A nanobody on elongation factor Ts: following the interface residue by residue

Target, translation elongation factor Ts from Paenibacillus (possibly one domain of it): MTETVNESMNLTDTIELINRYQEIFSRQVKQAYQLGELDEAAYRKFMSESCLLEDIDEINGHFYDMFGQLVDYLQDRLSERIIKEAEFIENIGKDNPKYKEAMQKYDVLCNQLRASVERGRERENNE
Starting binder, a nanobody of 125 residues: QVQLVESGGGVVQPGRSLRLSCAASGSTSGILLMGWYRQAPGKQRELVASILVGISRTNYADSVKGRFTISRDNSKNTMYLQMNSLKPEDTAVYYCYALRYSEDSSGTTTYRLYWGQGTQVTVSS

Co-folded model of the target and the binder:
Amino acid sequence: MTETVNESMNLTDTIELINRYQEIFSRQVKQAYQLGELDEAAYRKFMSESCLLEDIDEINGHFYDMFGQLVDYLQDRLSERIIKEAEFIENIGKDNPKYKEAMQKYDVLCNQLRASVERGRERENNE
Amino acid sequence: QVQLVESGGGVVQPGRSLRLSCAASGSTSGILLMGWYRQAPGKQRELVASILVGISRTNYADSVKGRFTISRDNSKNTMYLQMNSLKPEDTAVYYCYALRYSEDSSGTTTYRLYWGQGTQVTVSS
């Protein structure tokens, strides 16, 4: 029994985590200032480091754009690969020894596309 | 058992617009993806645009981005390609396609790819 669960965050989870850290940090700085634990100069300094969090926020927004572009790119390549595989299957026919392997590859690609669409539908419904 | 019927092709001058339509009929439930490919004489077939059915996600080839817009009318099972600022390089036969899934009683999923007959678009003076 050696199953290892390698939990890697996808891009969406990473962006959500960054956003949560930005919110927590900014809240702590504002709280400390309201409590008088930071003078005006210190408050400006830490709100400027919240600009680092705004830089992370800009990076976070950039990641959303790049993640969206990557997903679109992969879906286009997935669509192209599906069509190429379908043409290959049609050209070789059912009697060819490679038919079974080609159909399995085709099914995997189509399942990947369907899973991507279903995830997208869930996100639109859960806004 | 999906039939795809293209319309809207023709001959136009550079800089003009055309709107292609692809009407899907038959067993249209389970259509996952629709789109347009084009093939110019002596060239490889290339993707033009695609749309995922049921979500607001579209994609375009770089050569048409900003000029072409794909859309779908769910109530009519019809996909459109609005082609603006047409160039001679856009001259090709345009094919619509649809990928449809269905499940048998055992839950096994089957995927079918359907193609239209093609419609000619010619951009020349």
């Amino acid at each position: 029994m050696t199953e290892t669960v390698n939990e890697s965050m996808n891009l969406t989870d990473t962006i959500e985590l960054i956003n949560r850290y930005q919110e927590i940090f900014s809240r702590q700085v504002k709280q400390a200032y309201q409590l008088g634990e930071l003078d005006e100069a210190a408050y400006r300094k830490f709100m400027s480091e919240s600009c680092l969090l705004e830089d992370i926020d800009e990076i976070n927004g950039h990641f959303y754009d790049m993640f969206g572009q990557l997903v679109d790119y992969l879906q286009d390549r997935l669509s192209e690969r599906i069509i190429k595989e379908a043409e290959f299957i049609e050209n070789i026919g059912k009697d060819n020894p490679k038919y079974k392997e080609a159909m399995q590859k085709y099914d995997v690609l189509c399942n990947q596309l369907r899973a991507s669409v279903e995830r997208g539908r869930e996100r639109e419904n859960n806004e | 058992q999906v039939q795809l019927v293209e319309s809207g092709g023709g001959v136009v001058q550079p800089g003009r617009s055309l709107r292609l339509s692809c009407a899907a009929s038959g067993s249209t439930s389970g259509i996952l993806l629709m789109g347009w490919y084009r093939q110019a004489p002596g060239k490889q077939r290339e993707l033009v645009a695609s749309i995922l059915v049921g979500i607001s996600r579209t994609n375009y080839a770089d050569s048409v981005k900003g000029r072409f817009t794909i859309s779908r009318d769910n109530s009519k099972n019809t996909m459109y390609l609005q082609m603006n600022s047409l160039k001679p390089e856009d001259t090709a036969v345009y094919y619509c396609y649809a990928l449809r899934y269905s499940e048998d009683s055992s839950g096994t999923t089957t995927y079918r790819l359907y193609w239209g007959q093609g419609t000619q678009v010619t951009v020349s003076s």

Residues are numbered sequentially along each chain as shown, not by an antibody scheme. The site on the target is built from helices. Its middle is largely hydrophobic, with I82, I83, C110, L113 and V117, and charged and polar residues surround it: D72, Q75, D76, E80 and E87 on one helix, R114, E118, R121 and E124 on another. In the starting binder, CDR1 lays L32 and L33 against the hydrophobic middle. CDR2 reaches the acidic D72–D76 stretch through R57 and N59, and the R121 end through V53 and I55. CDR3 supplies Y97, L99 and Y111. Structures and binding outcomes alike are computed, not measured, and may be mistaken.

The first mutant carries L99→W. L99, in CDR3, packs against the target's I82 and C110. Compared with the starting design, the modelled interface deteriorates, so L99 stays. W99 keeps both contacts and adds packing on L113 and a hydrogen bond to Y106, but binder residues nearby lose theirs: L33 no longer packs on L113, and the backbone hydrogen bonds from S56 to E124 and from Y111 to Y106 disappear. Tryptophan is probably too large here to be held without disturbing its neighbours.

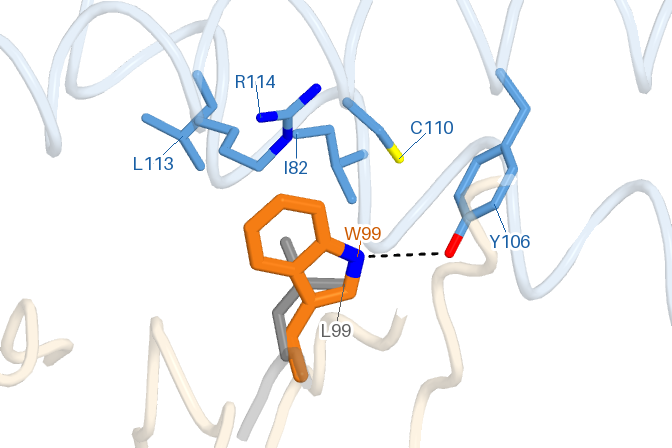
L99→W in close-up, with the old side chain gray, the new one orange, and the target's I82, Y106, C110, L113 and R114 blue. These views use one predicted model apiece and draw its polar contacts as dashes; the text follows the consensus of the predictions, so the two can differ.

The next mutant combines L33→Y + Y111→W. L33, in CDR1, packs on the target's S79 and L113. Y111, in CDR3, packs on Y106, C110, N111 and R114, hydrogen-bonds to N111, and makes a backbone hydrogen bond to Y106. The pair comes out far behind in the prediction and is dropped. The model cannot place this mutant reliably, so its new contacts are unknown. Tryptophan lacks tyrosine's hydroxyl, which may matter beside polar N111, but the two mutations are not separated.

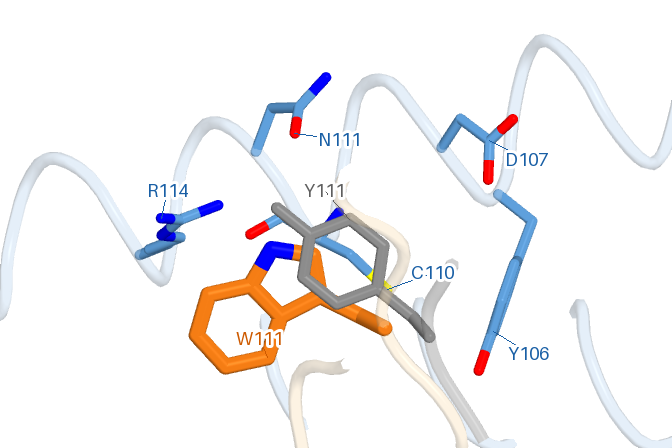
Y111→W laid onto the earlier design's pose, near target residues Y106, D107, C110, N111 and R114.

Position 99 returns with L99→V, a smaller side chain in place of the leucine on I82 and C110. This mutation is predicted to impair binding, and the starting design remains the best so far. V99 only grazes I82, I83, Y106 and C110. Elsewhere L33 and L47 gain packing on I83, and L52 on Q75, while R45 loses its salt bridge with E87 and V53 its backbone hydrogen bond to R121. Valine is probably too short to fill the space that leucine fills.

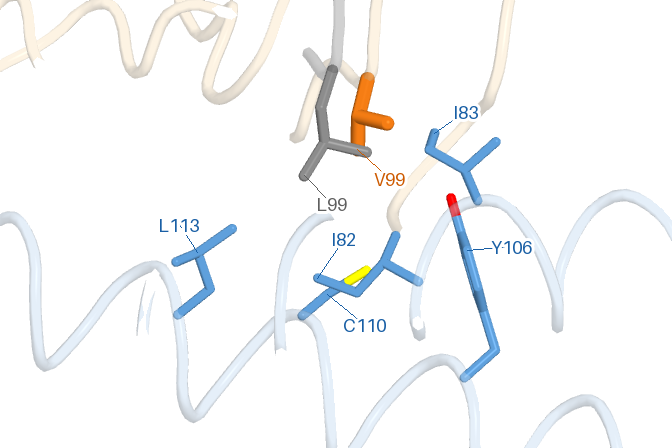
L99→V in close-up, with target residues I82, I83, Y106, C110 and L113.

Y97→V changes another CDR3 residue, one whose ring packs on the target's I83. The prediction hardly moves, and the mutation is not kept. V97 still packs on I83, which suggests that this contact asks for a hydrophobic surface rather than an aromatic ring.

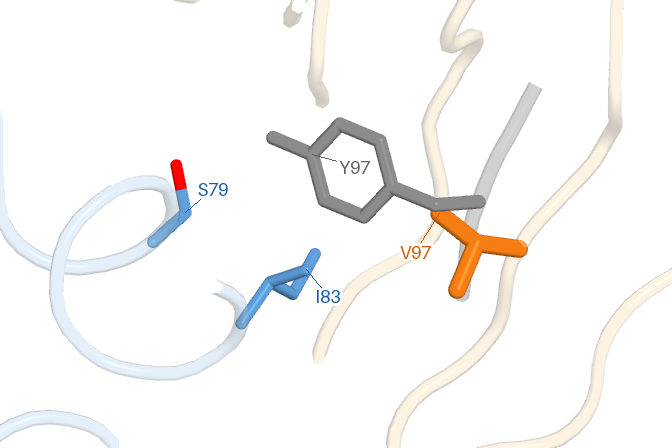
Y97→V in close-up, with target residues S79 and I83.

Another double mutant joins G54→I + Y111→G. G54, in CDR2, has only light contact with the target's R121 and E124, whereas Y111 has the broad set of contacts already described. Binding is predicted to suffer badly, and both mutations are discarded. Again the model offers no dependable placement. Glycine has no side chain to replace tyrosine's packing and hydrogen bond, a likely part of the loss, but the share due to I54 cannot be told from this mutant.

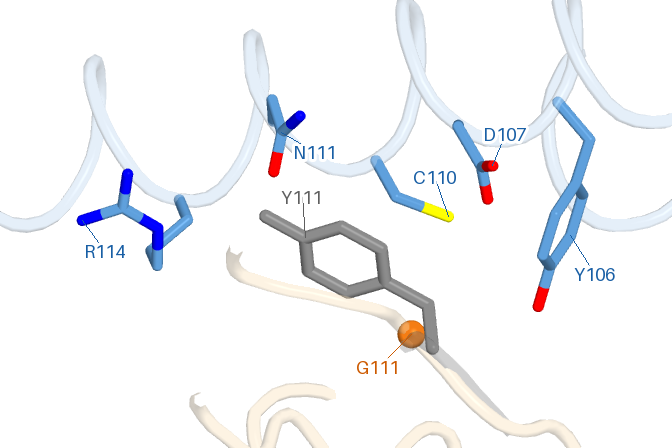
Y111→G in close-up, with target residues Y106, D107, C110, N111 and R114.

G30→N is a mutation in CDR1 at a residue that has no lasting contact with the target. The modelled interface improves, and N30 is carried forward in the new best design so far. N30 does not touch the target either. L52 gains packing on Q75, while L33 loses L113 and V53 loses its backbone hydrogen bond to R121. These contacts do not explain the gain.

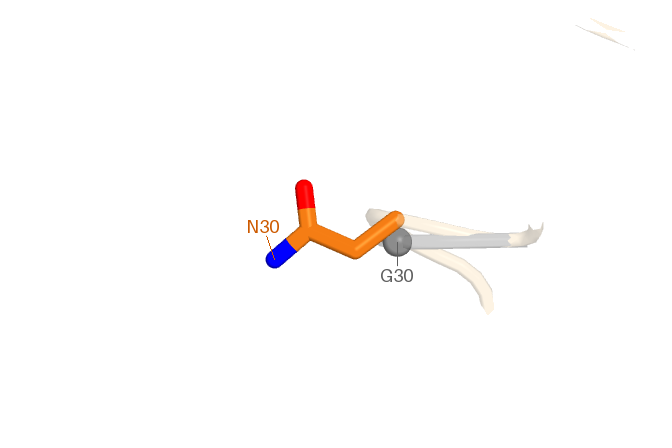
G30→N in close-up, where no target residue is close enough to be drawn.

R57→N is made on that design. R57, in CDR2, forms salt bridges with the target's D72 and D76, packs on D72, and hydrogen-bonds to the backbone of D72 and to Q75. The mutant comes out ahead in the prediction, and N57 joins N30 in the best design so far. N57 makes fewer contacts, hydrogen bonds to Q75 and D76. V53 regains its backbone hydrogen bond to R121, and L32 loses its packing on L113. The count of contacts would not have suggested this result; perhaps the shorter, neutral side chain is easier to hold in place than a long, flexible one.

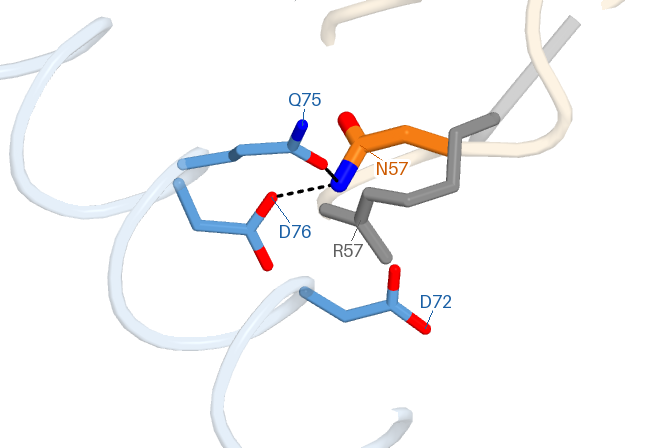
R57→N in close-up, with target residues D72, Q75 and D76.

S56→G + N57→R puts arginine back at 57 and also removes the side chain of S56, which lightly touches D72. This mutant is predicted to bind less well, and S56 and N57 stay. R57 recovers its salt bridges with D72 and D76 and its other earlier contacts, while G56 has no lasting contact. V53 loses its hydrogen bond to R121 again, and I55 its packing on V117. The result agrees with the previous mutant, although S56→G may contribute.

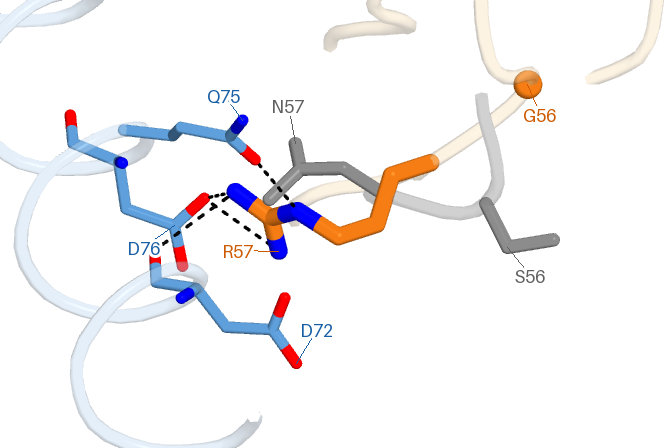
S56→G + N57→R in close-up, with target residues D72, Q75 and D76.

I55→G strips a CDR2 side chain that packs on the target's V117, G120 and R121. The modelled interface deteriorates, and I55 stays. G55 keeps no lasting contact, and the V53 bond to R121 is lost, though L32 gains packing on L113 and N57 on D72. The likely reason is the lost hydrophobic side chain.

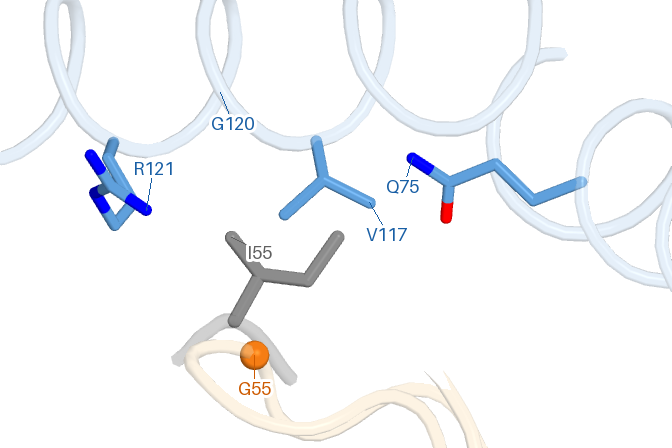
I55→G in close-up, with target residues Q75, V117, G120 and R121.

G54→R tests a long, positive side chain at the glycine that sits lightly against R121 and E124. It falls far behind the best design so far and is rejected. R54 packs on V117 but lies close to R121, which has the same charge, and I55 loses its packing on G120 and R121. Repulsion and crowding are both plausible causes.

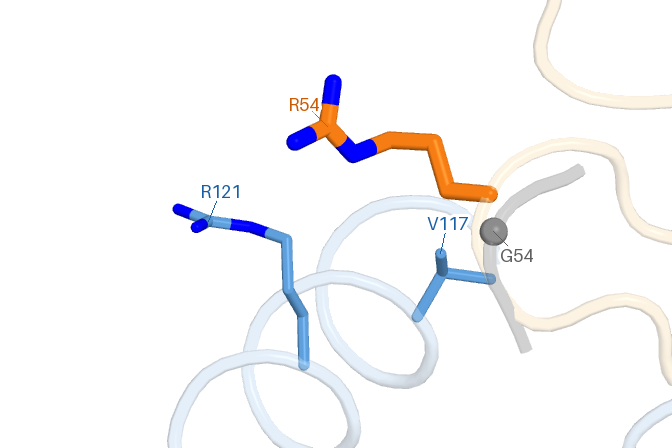
G54→R in close-up, with target residues V117 and R121.

G54→E reverses the charge at the same position. The predicted loss is again large, and G54 stays. E54 does form a salt bridge with R121 and packs on it, but it also lies near the like-charged E118. N57 loses its hydrogen bond to D76, N59 its bond to E80, and V53 its bond to R121. Since either charge does badly, the bulk of a side chain is the simpler shared explanation.

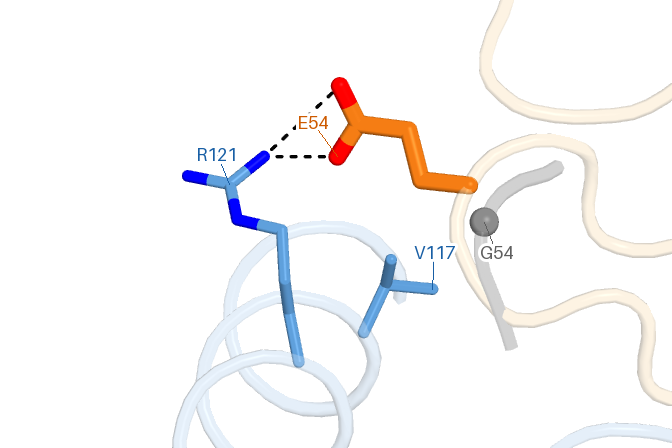
G54→E in close-up, with target residues V117 and R121.

R112→I replaces a CDR3 arginine that just reaches the target's Y106. The outcome is about level, and R112 is retained. I112 touches Y106 just as lightly, so little at the interface seems to depend on this side chain.

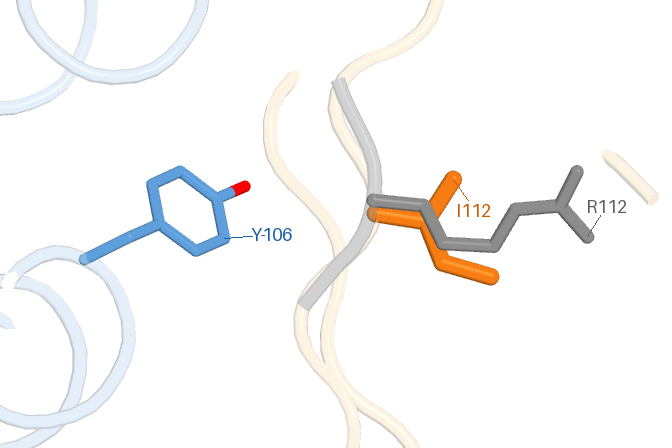
R112→I in close-up, with target residue Y106.

N57→D + L99→W changes two loops at once: N57 hydrogen-bonds to Q75 and D76, and L99 packs on I82 and C110. The pair is predicted to impair binding severely, and neither mutation is kept. No trustworthy placement emerges. An aspartate would bring negative charge towards D72 and D76, and W99 already fared worse alone in the starting design, but the shares cannot be divided.

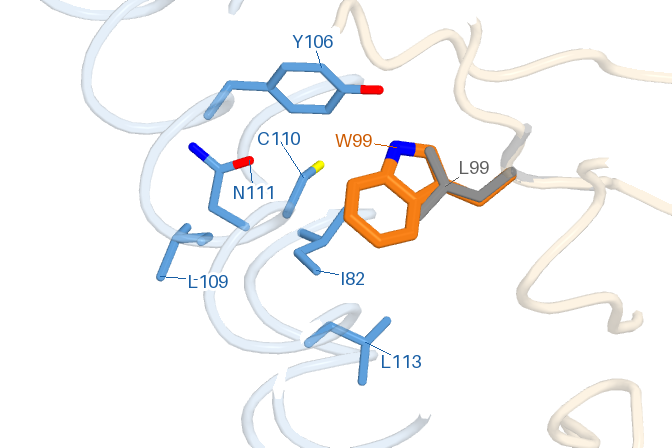
L99→W laid onto the earlier design's pose, near target residues I82, Y106, L109, C110, N111 and L113.

Y97→W sets the largest aromatic side chain against I83, where the tyrosine packs. The mutant comes out behind in the prediction, and Y97 stays for now. W97 still packs on I83, and L32 gains packing on L113, so the contacts do not show the cause; excess size is a possibility.

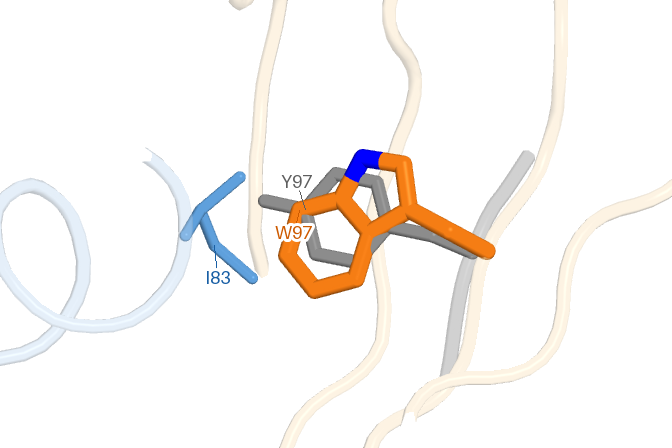
Y97→W in close-up, with target residue I83.

Y97→L + T110→I pairs a change at that I83 contact with one at T110, a CDR3 residue without lasting contact with the target. The modelled interface improves, and both mutations are carried forward. L97 packs on I83, I110 still has no lasting contact, W115 gains packing on I83, and E103 loses its salt bridge with R114. Leucine suits a hydrophobic neighbour, but the gain belongs to the pair, as neither mutation is tested alone.

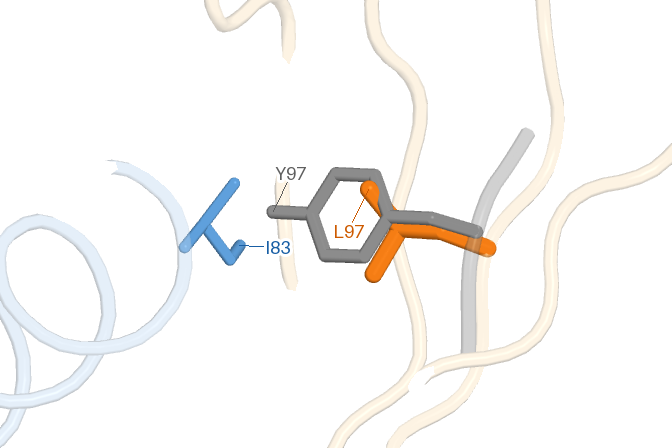
Y97→L in close-up, with target residue I83.

The best design overall therefore carries G30→N, R57→N, Y97→L and T110→I, and is predicted to bind far better than the starting binder.

Final binder: QVQLVESGGGVVQPGRSLRLSCAASGSTSNILLMGWYRQAPGKQRELVASILVGISNTNYADSVKGRFTISRDNSKNTMYLQMNSLKPEDTAVYYCLALRYSEDSSGTTIYRLYWGQGTQVTVSS

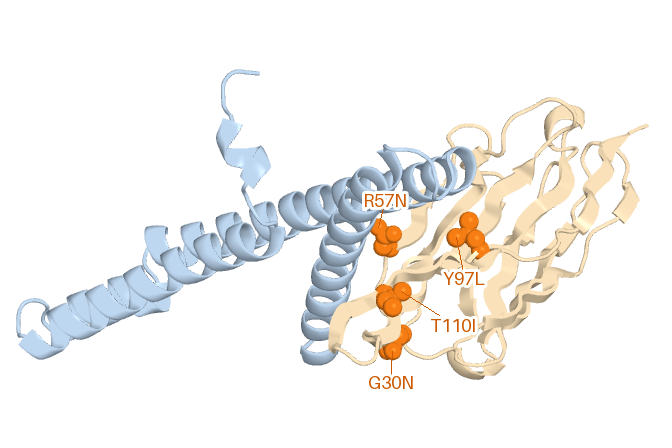
The whole final complex, with the target pale blue, the binder pale orange, and the side chains that differ from the start shown as orange spheres.

For this target, the predictions favor a hydrophobic core with polar contacts around it. At 99, leucine suits I82 and C110 better than the smaller valine or the larger tryptophan. At 97, a hydrophobic side chain of moderate size is enough for I83; tryptophan is best avoided, and leucine is tested only alongside I110. I55 should keep its hydrophobic side chain over V117, G120 and R121. Y111, with its packing and hydrogen bonds around Y106 and N111, is best left alone, though both of its replacements were tested with a second mutation.

Near D72, Q75 and D76, a short, neutral asparagine at 57 is favored over arginine, despite arginine's salt bridges; aspartate looks risky, on less certain evidence. G54 should remain glycine, since both charged replacements do badly there. Asparagine at 30 is favored for reasons the contacts do not reveal. More contacts, or even a new salt bridge, do not by themselves mean a better predicted binder.